The starting design is a 66-residue helical minibinder that rests its second and third helices against the target, hydroxymethylglutaryl-CoA lyase YngG.

Target sequence: MKLLLPKKVTFTELFARDGLQNETAFFPTDAKIYFINKASELGFQCVEVTNFAHPKNMPQFRDAEEVLKRITRRPGVVYKCYGMSDKAFERAVKAKEEGYGPDVLAFTFSMTESHSKRNAGRTHEEYWRQIPHWIEMAHSVGIKVDFAMAGVFGCPIEGPVPLNRPLEILERALEMGVDSATPCDTTGEASPNRVFEFYTRLREKFPNADVHVAHFHDSRGMAMANYLTAVYAGVTHIETSLGQLGGQPAFIMDGVPGIGTGTNYCPSDIVGNGSTEDALVMLDEMGIDVGVDIDAVLELGRVLEWSLGKELRPYTTKTGRIPKGPTAWQATPPYRRGWWAYPTVSQAHTSKVVEDRRFGEEKQIAEVKRREFANLQEAK

Starting sequence: SVREIIDEVERQLDEIDGDEEEAEDIINLLFRLRDKNPEFAPRFERLIRRAFHLLKIFTRERLRRE

Backbone model:
Amino acid sequence: MKLLLPKKVTFTELFARDGLQNETAFFPTDAKIYFINKASELGFQCVEVTNFAHPKNMPQFRDAEEVLKRITRRPGVVYKCYGMSDKAFERAVKAKEEGYGPDVLAFTFSMTESHSKRNAGRTHEEYWRQIPHWIEMAHSVGIKVDFAMAGVFGCPIEGPVPLNRPLEILERALEMGVDSATPCDTTGEASPNRVFEFYTRLREKFPNADVHVAHFHDSRGMAMANYLTAVYAGVTHIETSLGQLGGQPAFIMDGVPGIGTGTNYCPSDIVGNGSTEDALVMLDEMGIDVGVDIDAVLELGRVLEWSLGKELRPYTTKTGRIPKGPTAWQATPPYRRGWWAYPTVSQAHTSKVVEDRRFGEEKQIAEVKRREFANLQEAK
Amino acid sequence: SVREIIDEVERQLDEIDGDEEEAEDIINLLFRLRDKNPEFAPRFERLIRRAFHLLKIFTRERLRRE
Repeated sequence: MKLLLPKKVTFTELFARDGLQNETAFFPTDAKIYFINKASELGFQCVEVTNFAHPKNMPQFRDAEEVLKRITRRPGVVYKCYGMSDKAFERAVKAKEEGYGPDVLAFTFSMTESHSKRNAGRTHEEYWRQIPHWIEMAHSVGIKVDFAMAGVFGCPIEGPVPLNRPLEILERALEMGVDSATPCDTTGEASPNRVFEFYTRLREKFPNADVHVAHFHDSRGMAMANYLTAVYAGVTHIETSLGQLGGQPAFIMDGVPGIGTGTNYCPSDIVGNGSTEDALVMLDEMGIDVGVDIDAVLELGRVLEWSLGKELRPYTTKTGRIPKGPTAWQATPPYRRGWWAYPTVSQAHTSKVVEDRRFGEEKQIAEVKRREFANLQEAK
Repeated sequence: SVREIIDEVERQLDEIDGDEEEAEDIINLLFRLRDKNPEFAPRFERLIRRAFHLLKIFTRERLRRE
């Protein structure tokens, strides 16, 4: 079989919204701004910024407006937020009127009634009545509306979802005037054969609509294979998360929608979106222009592990890119896993020198000492 | 001086106990200072890691009590 590869694939970076949604510790506002600004600088075509969910329900995004006001926007980069209520749309409209709004506002629509009730507290009929109002609000200030399709490849409650259903639902949403759609593998149930069938049928039915986007969760380890298969099926835009964070869950837990509430179906500590780091390296090695500074992203992935104080699952943060010469990797020490964890508060307070010196820091200290020595010689 | 700020942040990290908001404020400050003082980036990165670790512990402890 002759496989046609696109010349270029573009990326949405999911970290700051989808990625952080499952993190229980608040990610401080200036840290969010740092990662969003880096993603904007590094060649991502779209960056998910925040969620307009009520702060009581999602304390992680209590700083939504502040983040939007303070990020540095780049020409040609799309800034996308989520919101699934009248209040969320009102906040997005107000933000846009005040000059710091999103370019795109997405809302989730589940492929099954049972998931819709658990994920959003709404029936499909309630959604269909509300959607025209949301579109009118967003369009009145120039915000585009994205239809995020949850559970395209299966429902954690009802089981399998026939592929006709997402296509029929999408047709109705497009007729109502949504500007784009993102089919999502919410439960990590997609397999490559089903991905190829879905995107082939999606292209046949909606050749000119802005719906040809791959968004996969890696709950069962298939996200890289599914991205590859989607690309072989003609998809040229994929959504990935730095550090493989986020993904899951689709259930309300303890009254909070859209956070790590799918533990009844998939363990919350192992779910995630597909890895930005590993997808970039894979597609670049295939000769596809990824448009992103990969080495800078790998460094950003290491900063993310440091910031979260935990080891994340992307491989290429640790192993680097594929060496291309006989000595290319000989002088590079391996990345040491777990060096940033402190087992107790007392050890964190004291910042044990041995723990701080086990990984890359010794090289940085040696570089500072080399500069100091050079400066001393110049002064003489 | 940047050195004096680093020393003050280290003192604050030595003393905070269970205060998520204080840890968040320290992290916010450190990210801003790292950007403005690239020659001190390794020092700021060590403090950022330490402050995030404390924040994670404090959050975990609060959630256990709740």

All structures here are computer models, and every binding outcome is predicted from them rather than measured.

On binder helix 2, Glu24 and Arg32 form salt bridges with target Arg62 and Asp30, respectively, while Asn28 hydrogen-bonds to the target backbone. Binder Ile27, Phe52 and Leu55 gather around target Pro28, and binder Phe31 lies against target Ala31 and Tyr34. Helix 3 also reaches target Trp306. Each mutant is compared with the template, the best design so far.

## Mutant 1

Suppose R49I and I57R were present. Would the design become a poorer binder?

Prediction: No, a better one, and it becomes the template. On helix 3, Arg49 contacts target Trp306, whereas Ile49 reaches both Trp306 and Trp339 in a shifted pose. Neither residue at binder position 57 makes a lasting contact. A compact hydrophobic side chain probably suits the tryptophans, though neither substitution is tested alone.

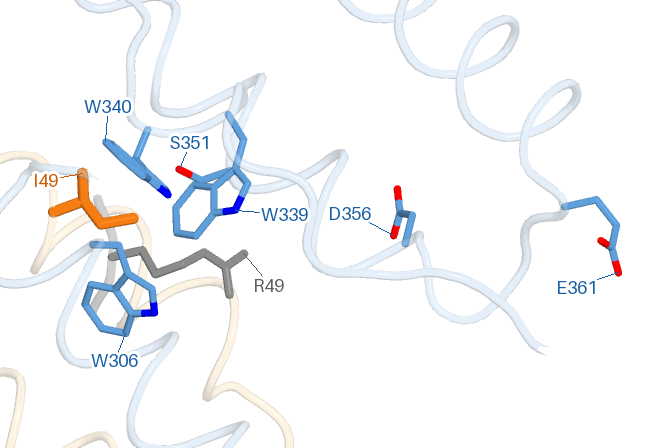
R49I is shown with the old side chain gray, the new one orange and target residues, including Trp306 and Trp339, blue. These views use one predicted model apiece and draw its polar contacts as dashes; the discussion ignores those that don't recur across predictions.

## Mutant 2

If K56R were made, would you expect a stronger or weaker binder?

Prediction: Neither; it is comparable, so Lys56 stays. Both helix 3 side chains hydrogen-bond to the backbone of target Leu308. Arginine also leans on Leu308 and pairs with target Glu23, but approaches the positive target Lys310, while binder Ile49 loses target Trp339. These changes may cancel.

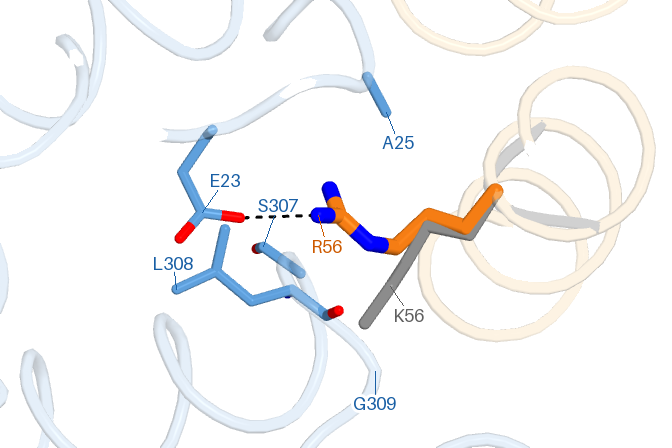
K56R is shown near target Glu23 and Leu308, with the old binder overlaid on the new pose.

## Mutant 3

Should I27N be considered a gain-of-binding mutant?

Prediction: No, it loses a great deal of binding. Ile27 on helix 2 sits against target Pro28, and the mutant cannot be placed reliably. A polar amide is probably a poor partner for the nonpolar proline ring.

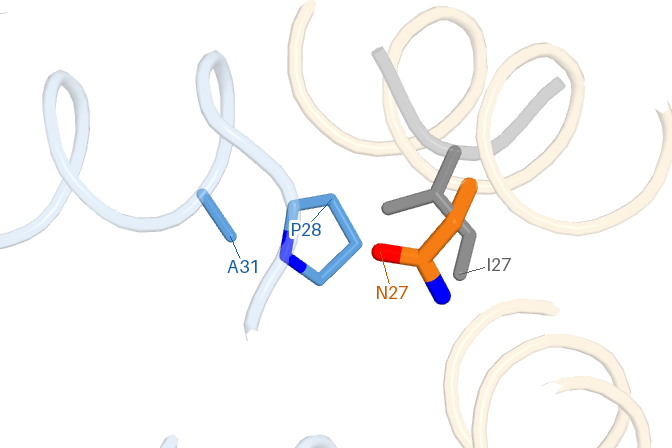
I27N is shown beside target Pro28 and Ala31.

## Mutant 4

Your budget covers only mutants expected to improve binding. Does R32F qualify?

Prediction: It doesn't; binding falls sharply. Arg32 on helix 2 forms a salt bridge with target Asp30, which phenylalanine cannot do. Losing that pairing is a likely cause, although the mutant's pose is uncertain.

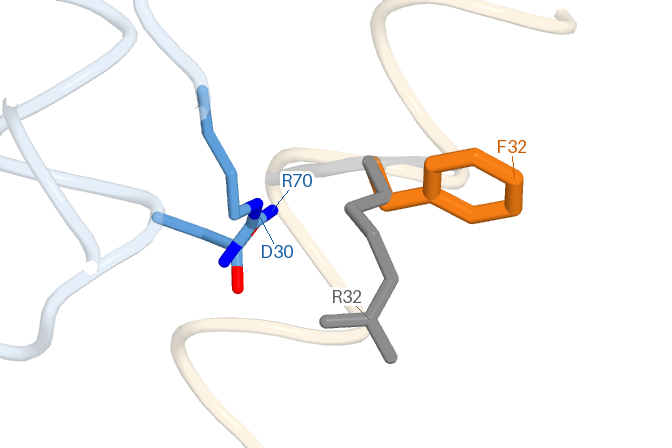
R32F is overlaid on the template's pose near target Asp30 and Arg70.

## Mutant 5

Suppose I49R and T59S were present. Would binding be poorer?

Prediction: Yes, poorer. On the template's helix 3, Ile49 touches target Trp306 and Trp339, and Thr59 touches target Ala25. The mutant has no dependable pose. The result fits a preference for isoleucine at 49, but losing threonine's methyl group may also matter.

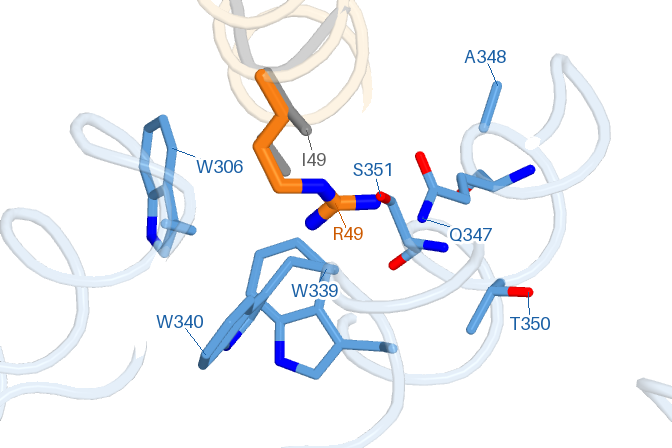
I49R is overlaid on the template's pose near target Trp306, Trp339 and Trp340.

## Mutant 6

If E24R and I49T were made, would you call the result stronger or weaker?

Prediction: Much weaker. Glu24 on helix 2 lies against target Phe26 and Pro28 and pairs with target Arg62, which an arginine could repel. Thr49 would offer the target tryptophans less hydrophobic surface. Either could contribute, and the model finds no reliable placement.

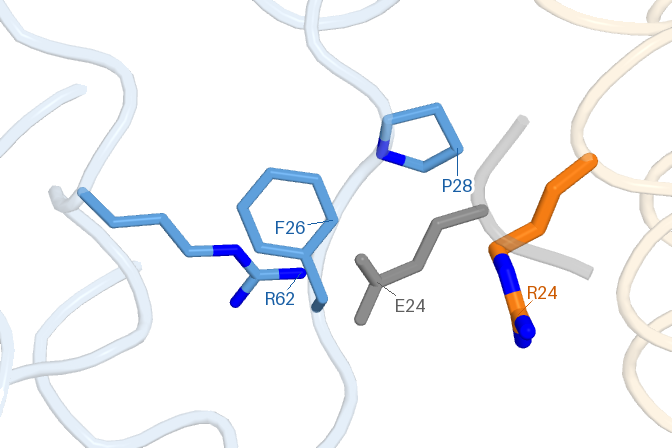
E24R is shown with target Phe26, Pro28 and Arg62.

## Mutant 7

Does L55F count as a gain-of-binding substitution?

Prediction: No, it loses binding heavily. Leu55 on helix 3 nestles against target Pro28. Phenylalanine is also hydrophobic, so its larger, rigid ring may simply not fit, though no trustworthy pose confirms this.

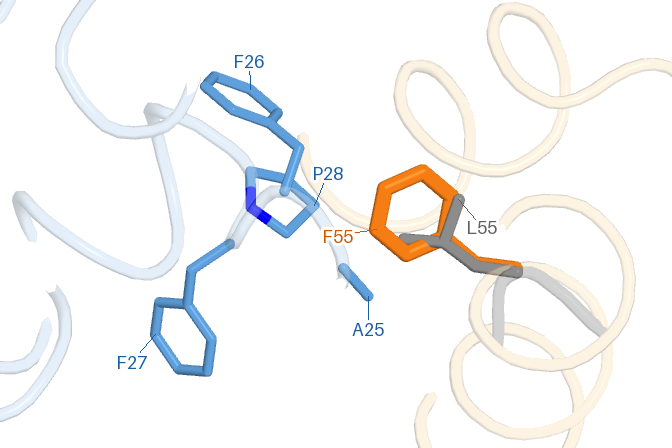
L55F is overlaid on the template's pose beside target Ala25 through Pro28.

## Mutant 8

Only predicted improvements fit your budget. Does E22Q qualify?

Prediction: It qualifies; binding goes up, and Gln22 joins the template. The substitution removes a negative charge from helix 2 and the pose shifts. Neither side chain touches the target consistently, so the contacts do not explain the gain.

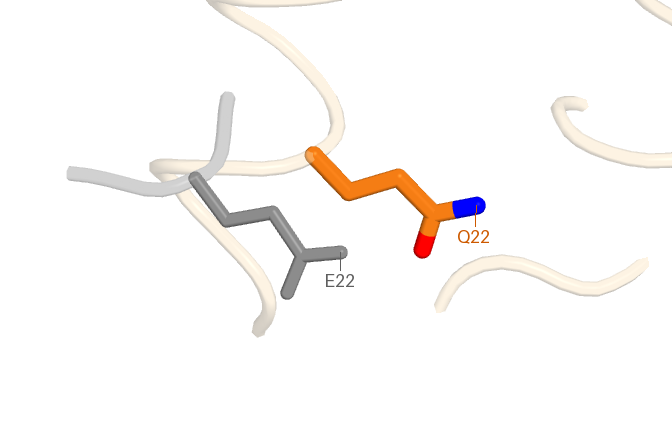
E22Q is shown with no target residue close enough to draw.

## Mutant 9

Suppose the binder carried I49E and H53D. Would it bind more poorly?

Prediction: Yes, far more poorly, with no dependable pose. Binder Ile49 now contacts target Trp306, Trp339 and Trp340, while His53, a turn along helix 3, only grazes target Trp340 and Pro343. Placing carboxylates against this nonpolar surface is probably costly, but their effects cannot be separated.

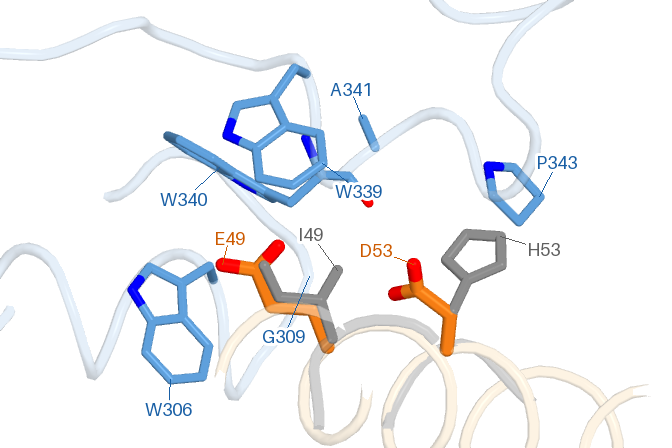
I49E and H53D are overlaid on the template's pose near target Trp306, Trp339, Trp340 and Pro343.

## Mutant 10

Would R34L make a stronger or weaker binder?

Prediction: Much stronger, and Leu34 enters the template. On helix 2, Arg34 hydrogen-bonds to target Tyr34, whereas leucine lies against it. As the pose shifts, binder Phe31 gains target Val303 and binder Arg32 is no longer near the like-charged target Arg70, although binder Ile49 loses target Trp339. Nonpolar packing appears to suit this patch better than a charged hydrogen-bond donor.

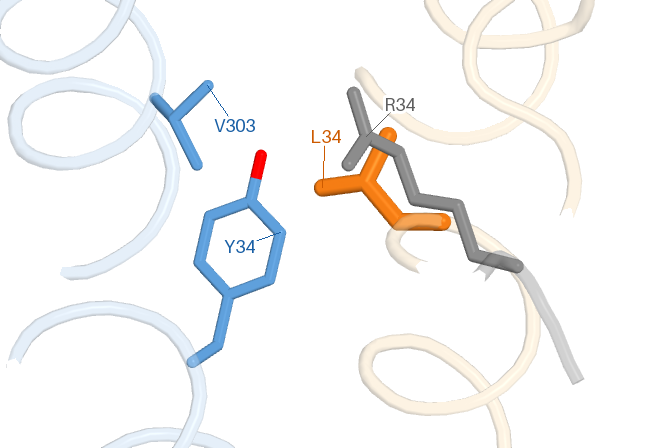
R34L is shown with target Tyr34 and Val303.

## Mutant 11

Should R32M with E45R be considered a gain-of-binding mutant?

Prediction: No, it loses binding. Met32 still touches target Asp30 but gives up the salt bridge. On helix 3, Arg45 contacts target Trp306 and Trp339, as Glu45 does. The missing bridge is a plausible cause, consistent with R32F, though the charge reversal at 45 may contribute.

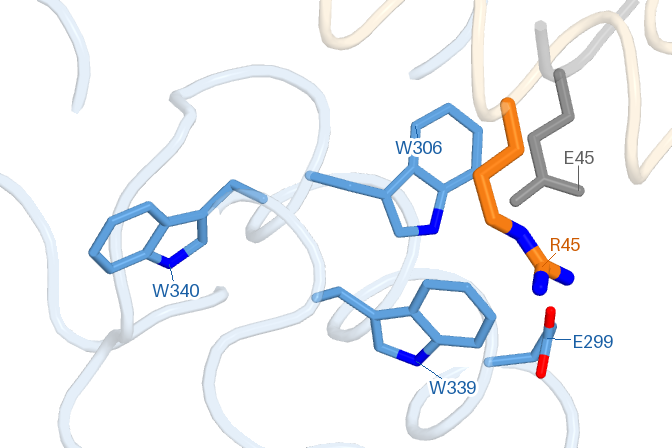
E45R is shown with target Glu299, Trp306, Trp339 and Trp340.

## Mutant 12

You can afford only mutants expected to bind better. Does I6L qualify?

Prediction: It doesn't; binding is flat, and Ile6 stays. Neither side chain engages the target steadily from helix 1. In the shifted pose, binder Asp35 gains a hydrogen bond to target Tyr34 and a salt bridge with target Lys38, without evident benefit.

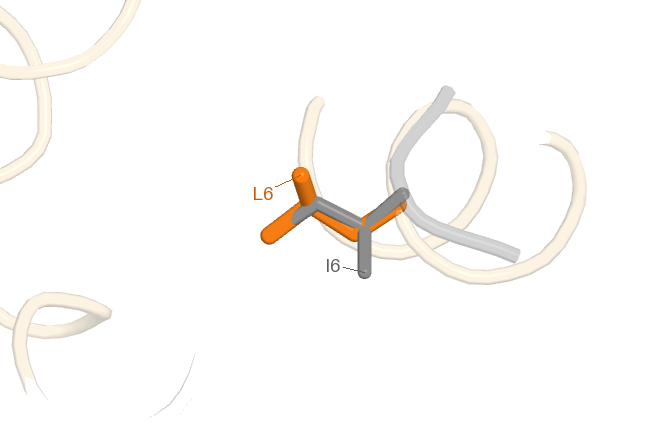
I6L is shown with no target residue within drawing range.

## Mutant 13

Suppose R64A were present. Would the design be a poorer binder?

Prediction: No, about as good as before, and the template is unchanged. The pose moves, but neither residue near the end of helix 3 holds a target contact, which may explain why shortening the side chain is tolerated.

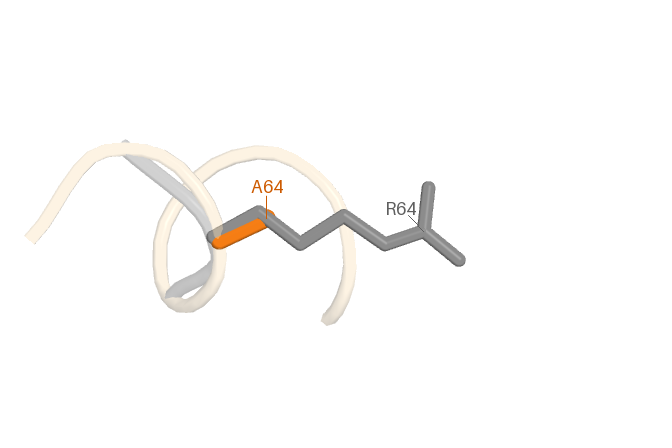
R64A is shown with the old binder overlaid on the new pose and no target residue nearby.

## Mutant 14

If H53S and L55A were made, would binding be stronger or weaker?

Prediction: Weaker. Binder position 53 has no stable contact in either design. Ala55 loses leucine's contact with target Pro28, and binder Thr59 leaves target Ala25 as the pose shifts. Alanine is probably too short here, although a role for H53S is not excluded.

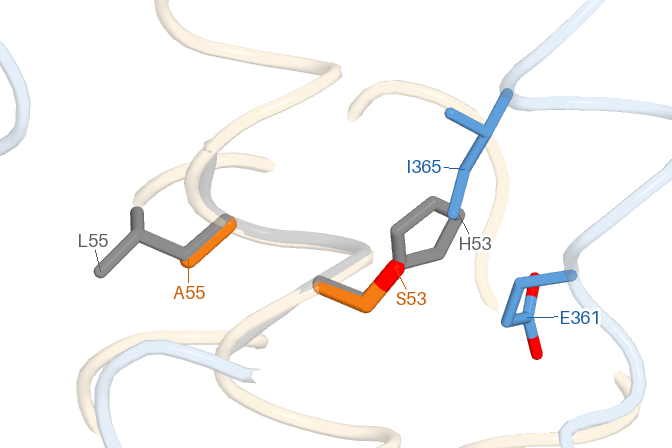
H53S and L55A are shown with target Glu361 and Ile365, the old binder overlaid on the new pose.

## Mutant 15

With a budget reserved for predicted gains, does D35M with E45F qualify?

Prediction: It doesn't; binding goes down. On helix 2, Met35 keeps aspartate's contact with target Tyr34 and adds target Ile33. Binder Phe45 keeps target Trp306 but trades Trp339 for Val303 and Phe359, while binder Phe31 loses Val303. The added bulk may disturb existing packing, though neither substitution can be singled out.

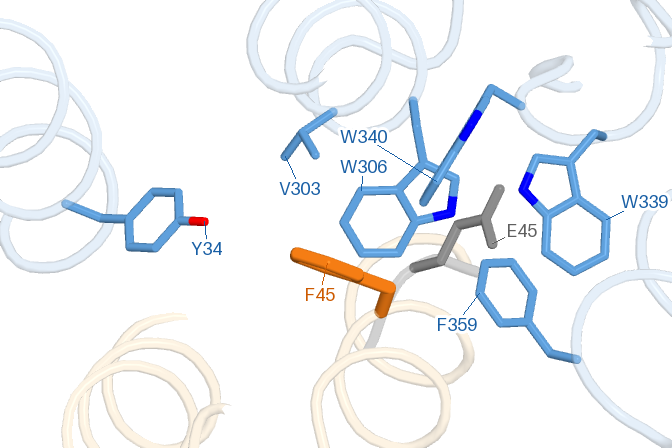
E45F is shown with target residues including Val303, Trp306, Trp339 and Phe359.

## What the target favors

The best design is mutant 10, which carries E22Q, R34L, R49I and I57R. It has a confidently modeled interface and is predicted to bind far better than the start.

Final sequence: SVREIIDEVERQLDEIDGDEEQAEDIINLLFRLLDKNPEFAPRFERLIIRAFHLLKRFTRERLRRE

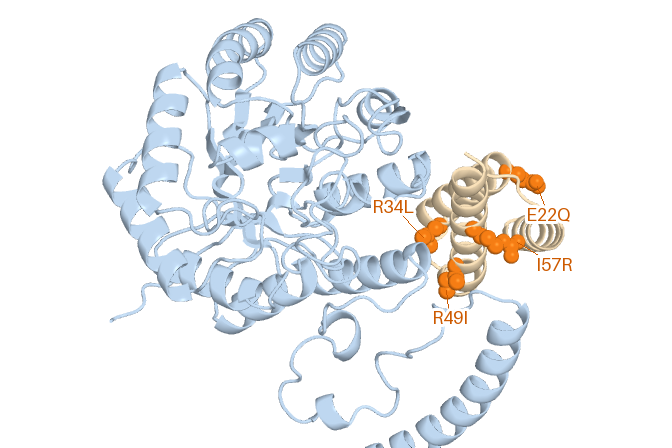
The final complex shows the target in pale blue, the binder in pale orange and the substituted side chains as orange spheres.

The predictions favor aliphatic side chains at binder positions 27 and 55 against target Pro28, leucine at 34 against target Tyr34, and probably isoleucine at 49 against the target tryptophans. They also favor keeping binder Glu24 and Arg32 opposite target Arg62 and Asp30, though Glu24 is never changed alone. Binder Phe31 and Phe52 supply aromatic packing, and Asn28 and Lys56 hydrogen-bond to the target backbone; of these, only position 56 is varied, and it tolerates arginine.

The same predictions argue against a polar residue at 27, an aromatic ring at 55 and the loss of arginine at 32. Less certainly, because the evidence comes from paired substitutions, they disfavor alanine at 55, polar or charged residues at 49 and bulkier replacements for Asp35 and Glu45.